A threonine stands at the start of a helix, just ahead of a proline, with both its hydroxyl and its backbone available for hydrogen bonding. It marks the binding site on our target, a type II toxin-antitoxin system VapC family toxin from Chitinophagaceae.

Target sequence: MVNRYLLDTNIIIARFDESLPEKGKNFLDKIGSELSVITRIELLGWGSLTVETYIRMTDFVNDSIVYLLTESITRKAIDLRQTFKRLKTPDAIIAATAIEHGLALVTRNLDDFKQIPGLTIIKPFDLN

Starting binder, a helical minibinder of 84 residues: MKKEEVKKIIKELAEKIEKRAKNKEQAAMLLIEALEKIEEEMDDEDDEEVEELIIALQKLLVKLTKNDFSNLRVILRQIKAMAQ

A model of the two together, with the target as the first chain:
Amino acid sequence: MVNRYLLDTNIIIARFDESLPEKGKNFLDKIGSELSVITRIELLGWGSLTVETYIRMTDFVNDSIVYLLTESITRKAIDLRQTFKRLKTPDAIIAATAIEHGLALVTRNLDDFKQIPGLTIIKPFDLN
Amino acid sequence: MKKEEVKKIIKELAEKIEKRAKNKEQAAMLLIEALEKIEEEMDDEDDEEVEELIIALQKLLVKLTKNDFSNLRVILRQIKAMAQ
Repeated sequence: MVNRYLLDTNIIIARFDESLPEKGKNFLDKIGSELSVITRIELLGWGSLTVETYIRMTDFVNDSIVYLLTESITRKAIDLRQTFKRLKTPDAIIAATAIEHGLALVTRNLDDFKQIPGLTIIKPFDLN
Repeated sequence: MKKEEVKKIIKELAEKIEKRAKNKEQAAMLLIEALEKIEEEMDDEDDEEVEELIIALQKLLVKLTKNDFSNLRVILRQIKAMAQ
């Protein structure tokens, strides 16, 4: 079965600025781009973005599958926050999106997510 | 965190959106930042009313993220009402 992957903001930024190790970069080049709506907001929502950067990020988001914040994802995120007190709302929404859509989360921040049952995590910086 | 401190943060959020946000993504980012500020200061035994305000902000974030033609002005009015 083909695994599907949800990308977080820091991984996308690391890919664009080419700070990923070679195996992480190769991994990201082979998978499709699927995003939480949180990731769209984080890529596009800064008031200080240059026009060039905004256009690049808009093109990337437009070529991606973006998962909207449905009632089911919202409820799951609320339940996760009630269970895991240190899990903040943006991360709870990202985790809920991955779980509800059966996606593995591709992230740099393993520690923020490692406690969440049913969530598969890929850390491209540590591939090998 | 006390309910009144949360309402001050929500009032500041409304002012930031009104003055700075040019689109729904910018408003949503400001809302996320406000939520993170509130959540950073929470204790395990926080007031039920604080949790209700957080849930209301999360639901407004849903409205800001929809692809439909939700009106930012209407959402801003709802945020201002929460600060009362």

All structures and outcomes here come from modelling, so experiments might tell a different story.

The threonine is target Thr89, and the binder initially meets it with two helices. From binder helix 2, Glu39 hydrogen bonds to Thr89 and forms a salt bridge with target Arg81, while Met29 and Ile32 lie against target Ile41. From binder helix 3, Gln58 also hydrogen bonds to Thr89, and Leu61 and Val62 rest on target Leu69. Every edit is made to the binder, and each variant is built on and compared with the current lead, the best design so far.

The first variant combines Ile32Val, Glu36Ser and Asp43Asn. Ile32 touches target Ile41 and Pro90, Glu36 also touches Pro90, and Asp43 sits in a loop with no lasting target contact. The combination is predicted to be strongly advantageous and becomes the current lead. The binder shifts: Val32 meets target Ile93, Ser36 stays on Pro90, and Asn43 remains unengaged. Binder Met29 trades target Glu42 and Gly45 for the greasier Val37 and Leu69. Smaller side chains may let helix 2 settle differently, though no single edit can claim the gain.

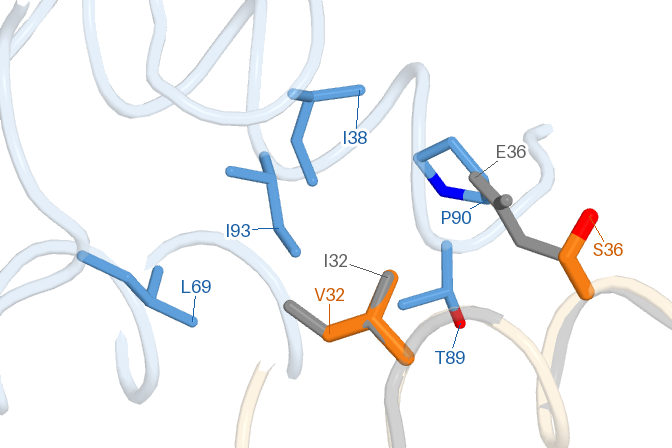
Ile32Val and Glu36Ser near target Thr89, Pro90 and Ile93, with the old binder laid onto the new pose, old side chains in gray, new ones in orange and target residues in blue. Here and below, any dashes link polar atoms that lie close in one sampled model; the text goes by what most predictions agree on, which may be fewer bonds.

Next come Met29Val, Glu39Pro, Gln58Tyr and Lys66Glu. In the current lead, Met29 covers target Val37, Ile41 and Leu69, Glu39 bonds to Arg81, Lys88 and Thr89, Gln58 rests on Ile78, and Lys66 lies against Glu71 near the like charge of Arg75. The prediction is that this set is severely damaging. No reliable pose emerges. Proline is a plausible culprit, since it removes the polar bonds of Glu39 and strains a helix.

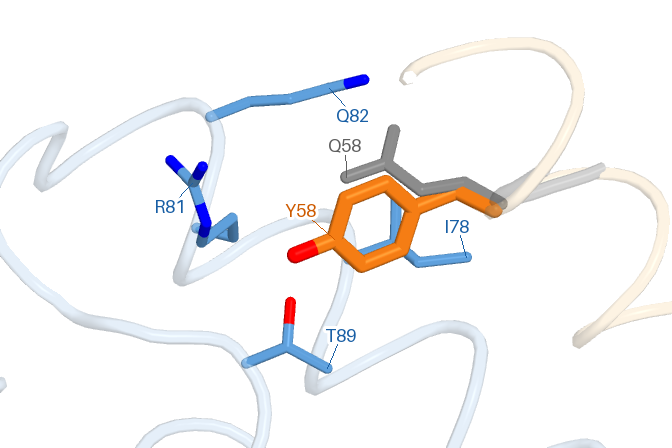
Gln58Tyr, overlaid on the lead's pose, with target Ile78, Arg81, Gln82 and Thr89.

Glu25Met, Met29Leu and Leu61Pro replace a salt bridge to target Arg40, the methionine on the Val37 and Ile41 patch, and a leucine touching target Thr74. Together they are predicted to be very damaging, and the model cannot place the binder with confidence. A proline within helix 3 or the missing salt bridge could be responsible, so this says little about leucine at 29.

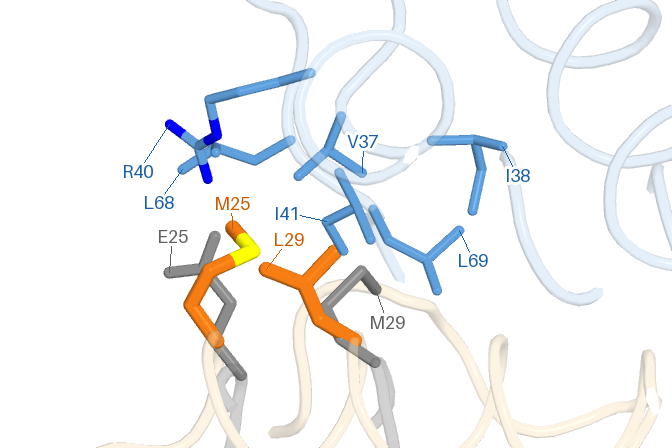
Met29Leu and Glu25Met, overlaid on the lead's pose, with target Val37, Arg40, Ile41 and Leu69.

Another variant carries Gln58Trp, Val62Tyr, Thr65Ser and Lys66Asn. The old residues run along target Ile78, Arg75, the Leu69 to Glu71 stretch and Glu71, respectively. Heavy damage is predicted, with no dependable binding arrangement. Two large aromatic rings on the same face of helix 3 may be more than the facing target helix can accommodate.

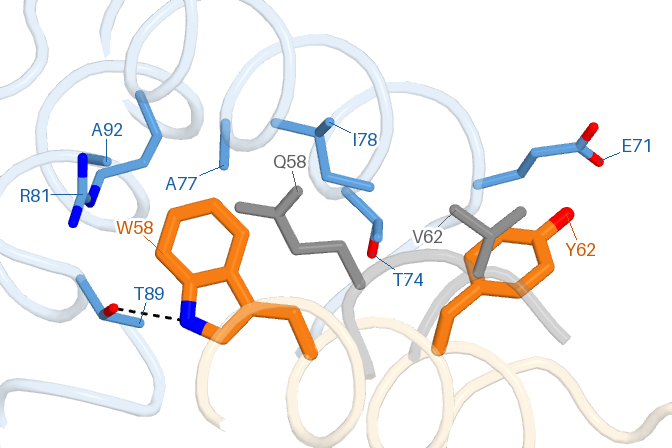
Gln58Trp and Val62Tyr with target Glu71, Thr74, Ile78 and Arg81.

Glu40Gln, Gln58Lys and Leu61Phe alter a glutamate that grazes target Lys88, the glutamine on Ile78 and the leucine on Thr74. This trio is predicted to be highly damaging, and the pose becomes uncertain. Removing an acid and adding a lysine may sit badly beside target Arg81 and Lys88, and the phenylalanine may add crowding.

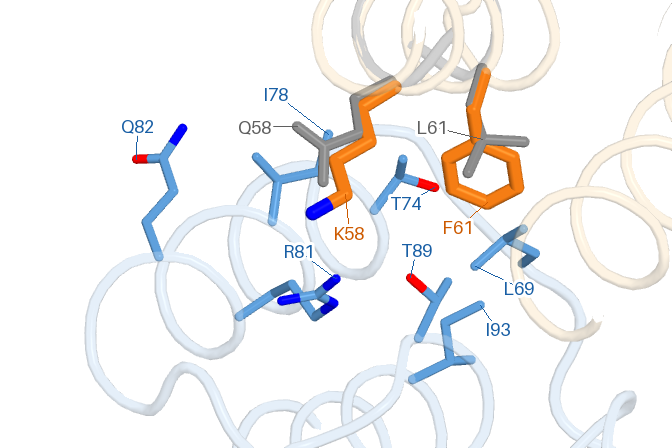
Leu61Phe and Gln58Lys, overlaid on the lead's pose, with target Thr74, Ile78, Arg81 and Gln82.

Glu39Leu is a lone edit. The glutamate pairs with target Arg81, lies against Lys88, and hydrogen bonds to both the backbone and side chain of Thr89. Replacing it is predicted to be severely damaging, and no convincing complex forms. Leucine has similar bulk and suits a helix, so the likely loss is the carboxylate, which answers a positive charge and accepts hydrogen bonds at the same time.

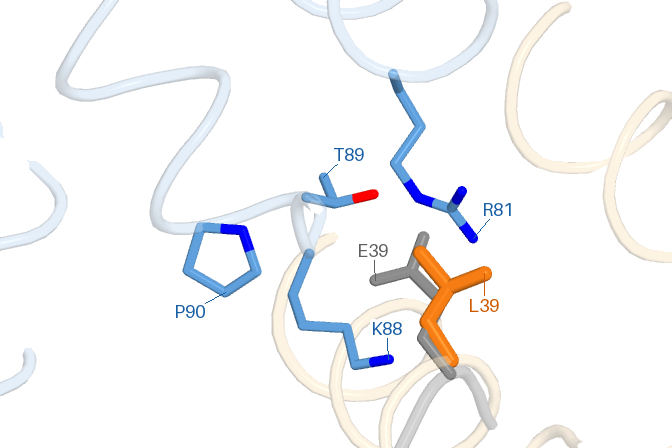
Glu39Leu, overlaid on the lead's pose, with target Arg81, Lys88, Thr89 and Pro90.

Met29Trp, Val32Glu and Ser36Leu all fall on helix 2, where the old residues touch the target's Ile41 patch, Ile93 and Pro90, respectively. They are predicted to be strongly damaging, leaving the binder without a settled position. All three add bulk, and Glu32 would bring a charge against a nonpolar surface, so either crowding or burial of that charge could explain it.

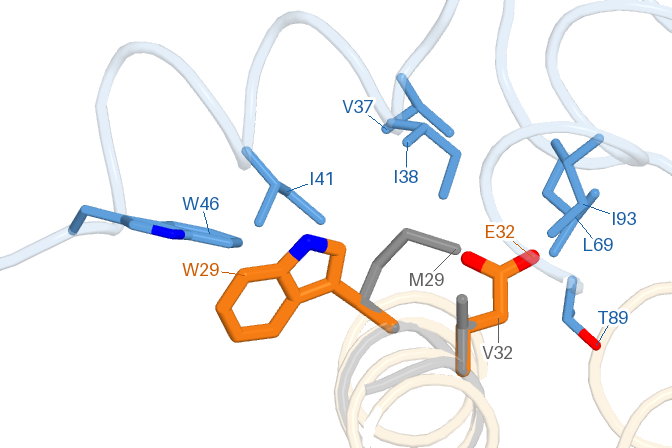
Met29Trp and Val32Glu, overlaid on the lead's pose, with target Val37, Ile41, Trp46 and Ile93.

Glu40Asp shortens the acid that just brushes target Lys88. The edit is predicted to be damaging. Asp40 does form a salt bridge with Lys88, but the binder shifts, Met29 loses target Val37 and Leu69, and Glu25 loses target Leu68. An exposed salt bridge may be poor payment for that packing, even with new contacts at target Ile41, Gly45 and Pro90.

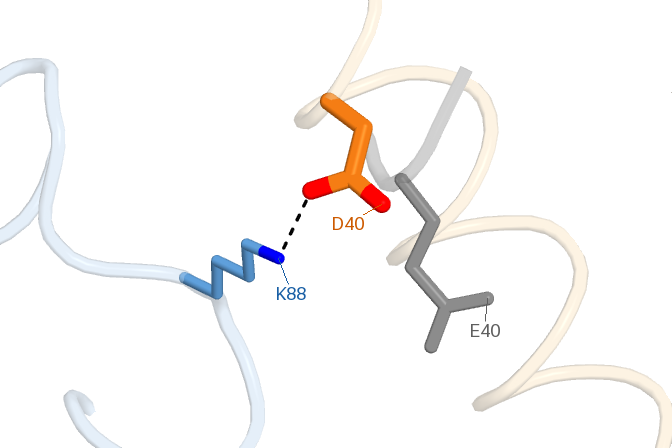
Glu40Asp with target Lys88.

Val62Leu lengthens a helix 3 side chain that touches only target Arg75. It is predicted to be highly advantageous and is carried forward in the current lead. Leu62 spans target Glu71, Thr74 and Arg75, and binder Val32 picks up target Pro90. Charged and polar residues have carbon-rich portions too, and leucine probably reaches them better than valine does, while also favoring a helix.

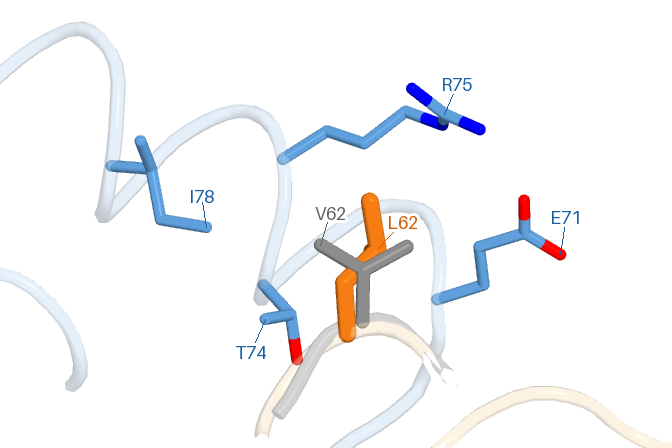
Val62Leu with target Glu71, Thr74, Arg75 and Ile78.

Glu40Ser removes the acid at the fringe of target Lys88. On its own, it is predicted to be very damaging. Ser40 makes no persistent contact, binder Val32 leaves target Pro90, and Glu39 packs less against target Arg81, although Glu51 gains a salt bridge to that arginine. The effect may be indirect, and the contacts do not account well for its size.

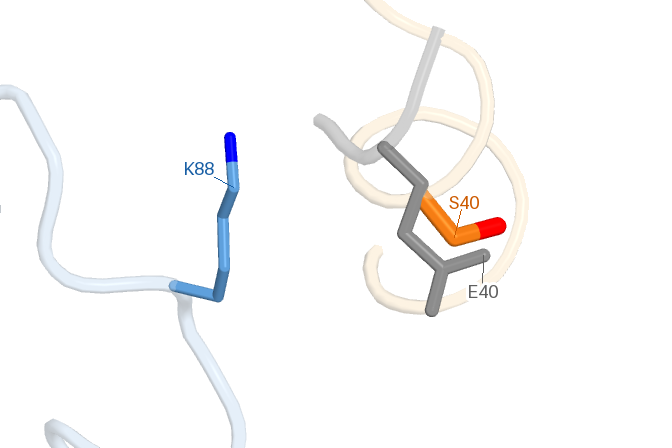
Glu40Ser with target Lys88.

Thr65Val swaps a hydroxyl for a methyl group where the binder meets target Leu69, Thr70 and Thr74. The prediction marks this as damaging. Val65 keeps those neighbors and adds Glu71, while binder Val32 loses target Pro90. Threonine may better suit this partly polar edge, but the contacts give no clear explanation.

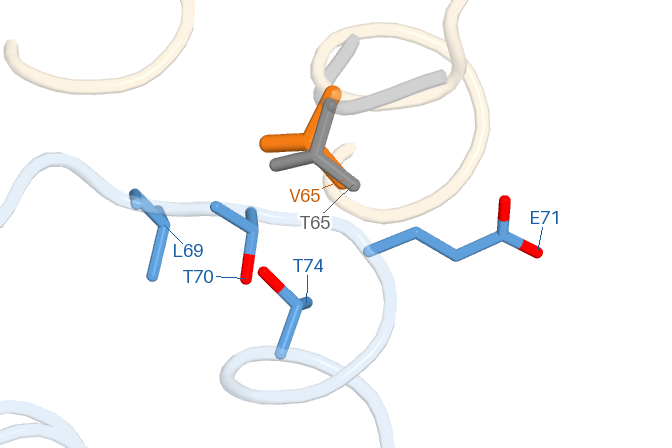
Thr65Val with target Leu69, Thr70, Glu71 and Thr74.

Ser36Ala, Glu39Gln and Thr65Val change the serine on target Pro90, the glutamate bridging Arg81 and Thr89, and the threonine beside Leu69. Severe damage is predicted, with no trustworthy pose. Glutamine can hydrogen bond but cannot form a salt bridge, which suggests that charge matters at 39. However, Thr65Val is already unfavorable alone and may share the blame.

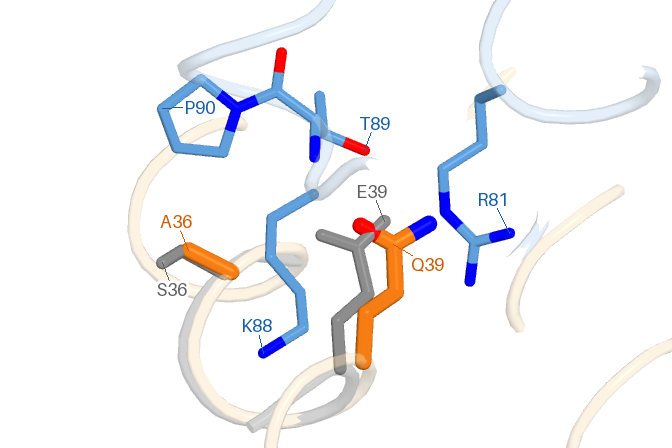
Glu39Gln and Ser36Ala, overlaid on the lead's pose, with target Arg81, Lys88, Thr89 and Pro90.

Met29Leu, Leu30Met, Glu33Phe and Glu40Ser arrive together on helix 2. Met29 lies on target Val37, Ile41 and Leu69, Leu30 has no regular partner, Glu33 touches Trp46, and Glu40 skims Lys88. This variant is predicted to be advantageous, and all four edits pass into the current lead. Phe33 settles among target Ile38, Ile41, Glu42 and Pro90, while Leu29 keeps Val37 and Ile41. Met30 stays clear of the target and Ser40 hardly reaches Lys88. A ring covering this largely nonpolar patch is the most appealing explanation, though it is not tested alone. Notice that Glu40Ser, costly by itself, is accommodated in this company.

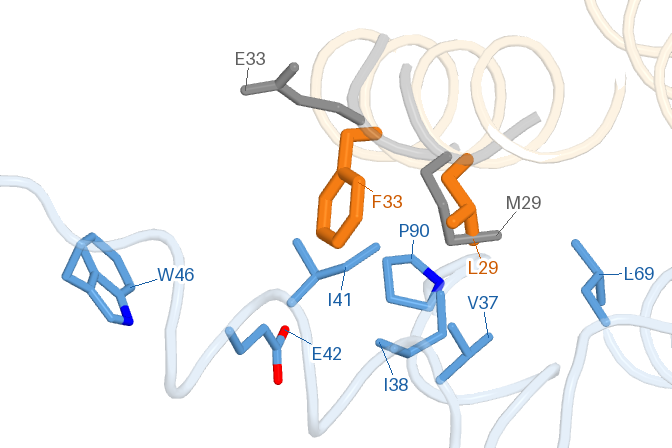
Met29Leu and Glu33Phe with target Val37, Ile38, Ile41, Glu42 and Pro90.

The next variant has Glu25Met, Phe33Met, Gln58Leu and Leu62Tyr. Glu25 now only grazes target Val37, Arg40 and Leu68, Phe33 occupies the patch between Ile41 and Pro90, Gln58 touches Ile78 and hydrogen bonds to Gln82, and Leu62 rests on Thr74 and Arg75. The set is predicted to be strongly damaging. The binder moves, with Met33 going to target Trp46 and Tyr62 to Leu69 and Thr70. Met25 finds target Arg40, Ile41 and Leu44, and Leu58 spreads over Thr74, Ile78, Thr89 and Ile93. That new packing apparently cannot repay the loss of the ring, the hydrogen bond and the former seating of helix 2.

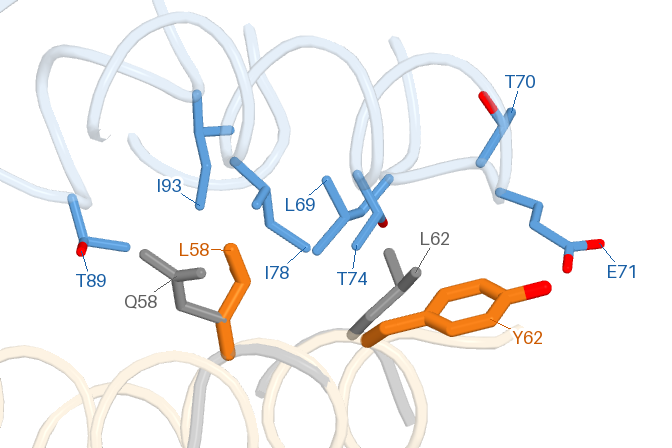
Gln58Leu and Leu62Tyr, with the old binder laid onto the new pose, near target Leu69, Thr70, Thr74 and Ile78.

Glu39Asp, Gln58Ile and Thr65Gly act on the partners of target Arg81 and Thr89, of Ile78 and Gln82, and of Leu69 and Thr74. They are predicted to be very damaging, and no pose is well supported. Aspartate keeps the charge but may be too short to reach both Arg81 and Thr89. Isoleucine also gives up a hydrogen bond, and glycine may loosen helix 3.

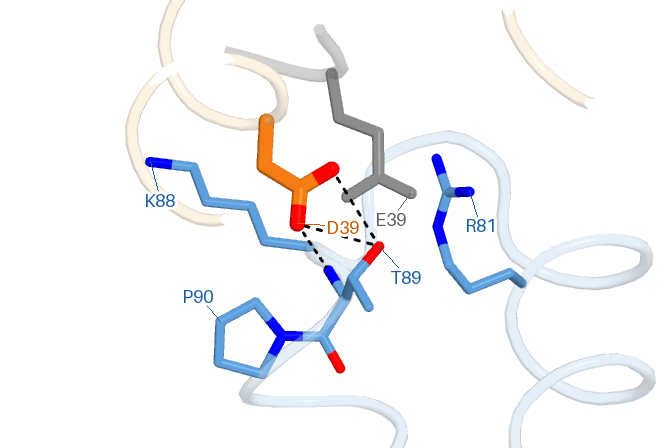
Glu39Asp with target Arg81, Lys88, Thr89 and Pro90.

Leu29Pro, Phe33Arg, Glu39Pro and Leu62Phe replace both hydrophobic residues on target Ile41, the glutamate at Thr89 and the leucine on Thr74 and Arg75. The predicted result is severely damaging, with no credible docking. Two prolines probably distort helix 2, and arginine is an unlikely match for the patch that phenylalanine covers.

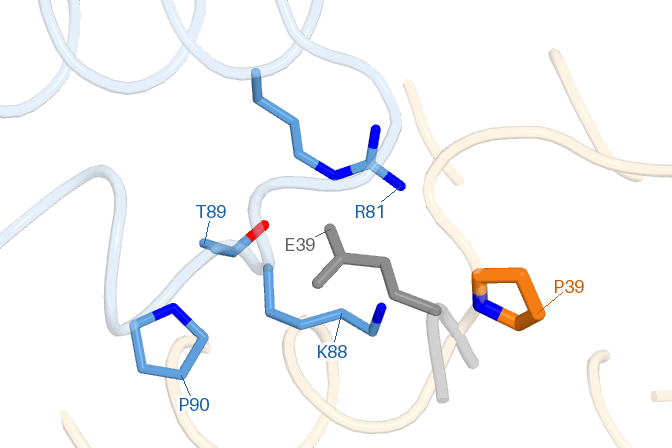
Glu39Pro, overlaid on the lead's pose, with target Arg81, Lys88, Thr89 and Pro90.

Glu39Leu returns alone, now in a lead containing Phe33 and Leu62, where the glutamate still bonds to target Arg81 and Thr89. Once more it is predicted to be highly damaging, and the model finds no secure placement. Better packing elsewhere does not seem to substitute for these polar bonds.

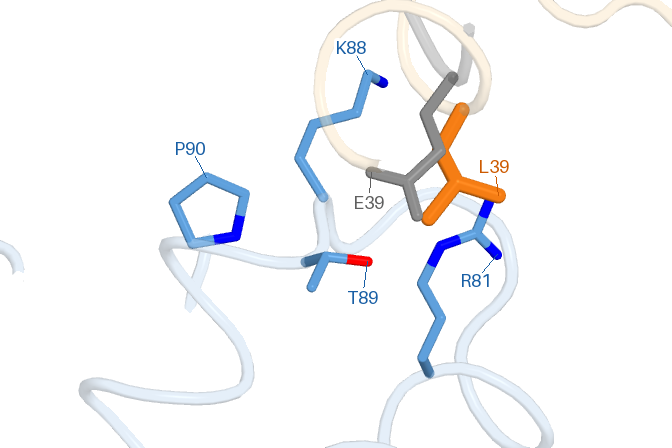
Glu39Leu, overlaid on the lead's pose, with target Arg81, Lys88, Thr89 and Pro90.

Ala56Lys, Ser70Pro and Val74Ala lie in binder helix 3, the following loop and helix 4, and none of the old residues has a stable target contact. The edits are predicted to be tolerated, with essentially no change, and the current lead is retained. The new residues also stay off the target, while binder Thr65 adds contacts with target Thr70 and Glu71. This proline falls in a loop away from the interface, which may be why it costs so little.

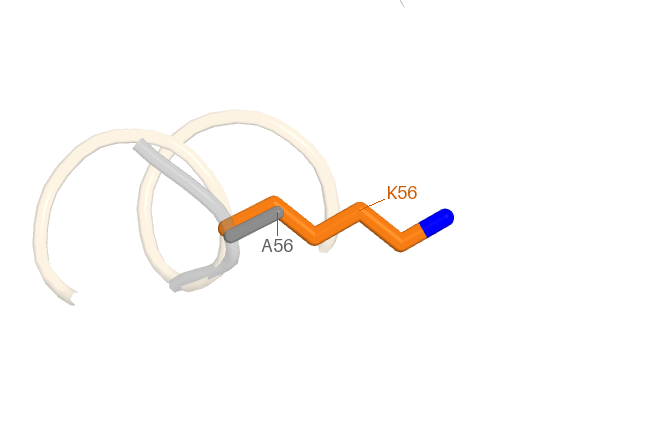
Ala56Lys, with no target residue near enough to be drawn.

The best design overall therefore carries Met29Leu, Leu30Met, Ile32Val, Glu33Phe, Glu36Ser, Glu40Ser, Asp43Asn and Val62Leu. It is predicted to be strongly advantageous relative to the start, and its interface is modelled with confidence.

Final sequence: MKKEEVKKIIKELAEKIEKRAKNKEQAALMLVFALSKIESEMNDEDDEEVEELIIALQKLLLKLTKNDFSNLRVILRQIKAMAQ

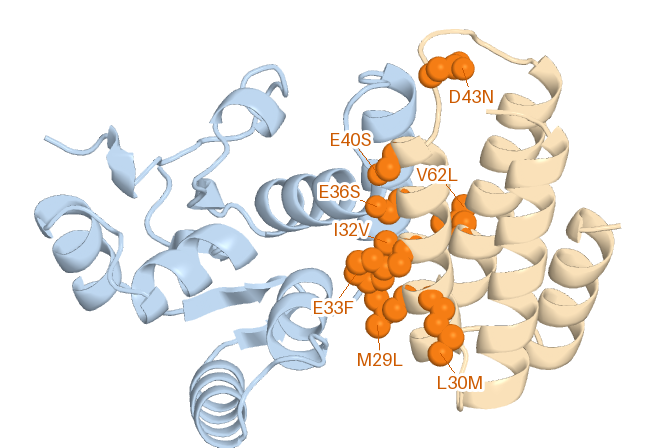
The whole final complex, with the target in pale blue, the binder in pale orange and side chains that differ from the start as orange spheres.

The predictions favor a binder that combines a polar anchor with well-fitted packing. The anchor is glutamate at binder position 39, paired with target Arg81 and hydrogen bonded to Thr89. Every variant replacing it loses its pose, although only leucine is tested alone. Along helix 2, the favored design puts leucine at 29 and phenylalanine at 33 over the target's Val37, Ile38 and Ile41 patch, the smaller Val32 and Ser36 by target Pro90, and Leu35 on Thr89. The edits among these arrive in groups, so their individual worth is uncertain.

On helix 3, the clearest preferences are leucine over valine at 62, against target Thr74 and Arg75, and threonine over valine at 65, beside target Leu69. Binder Leu61 on target Thr74, Gln58 hydrogen bonded to target Gln82, and Glu51 paired with target Lys85 complete this side. The predictions discourage variants with prolines inside the contacting helices, aromatic rings at 58, 61 or 62, or charges at 32 or 33, though that evidence comes from combined edits. They also argue for caution at position 40, and against accepting a new contact at the rim if it unseats the packing along helix 2.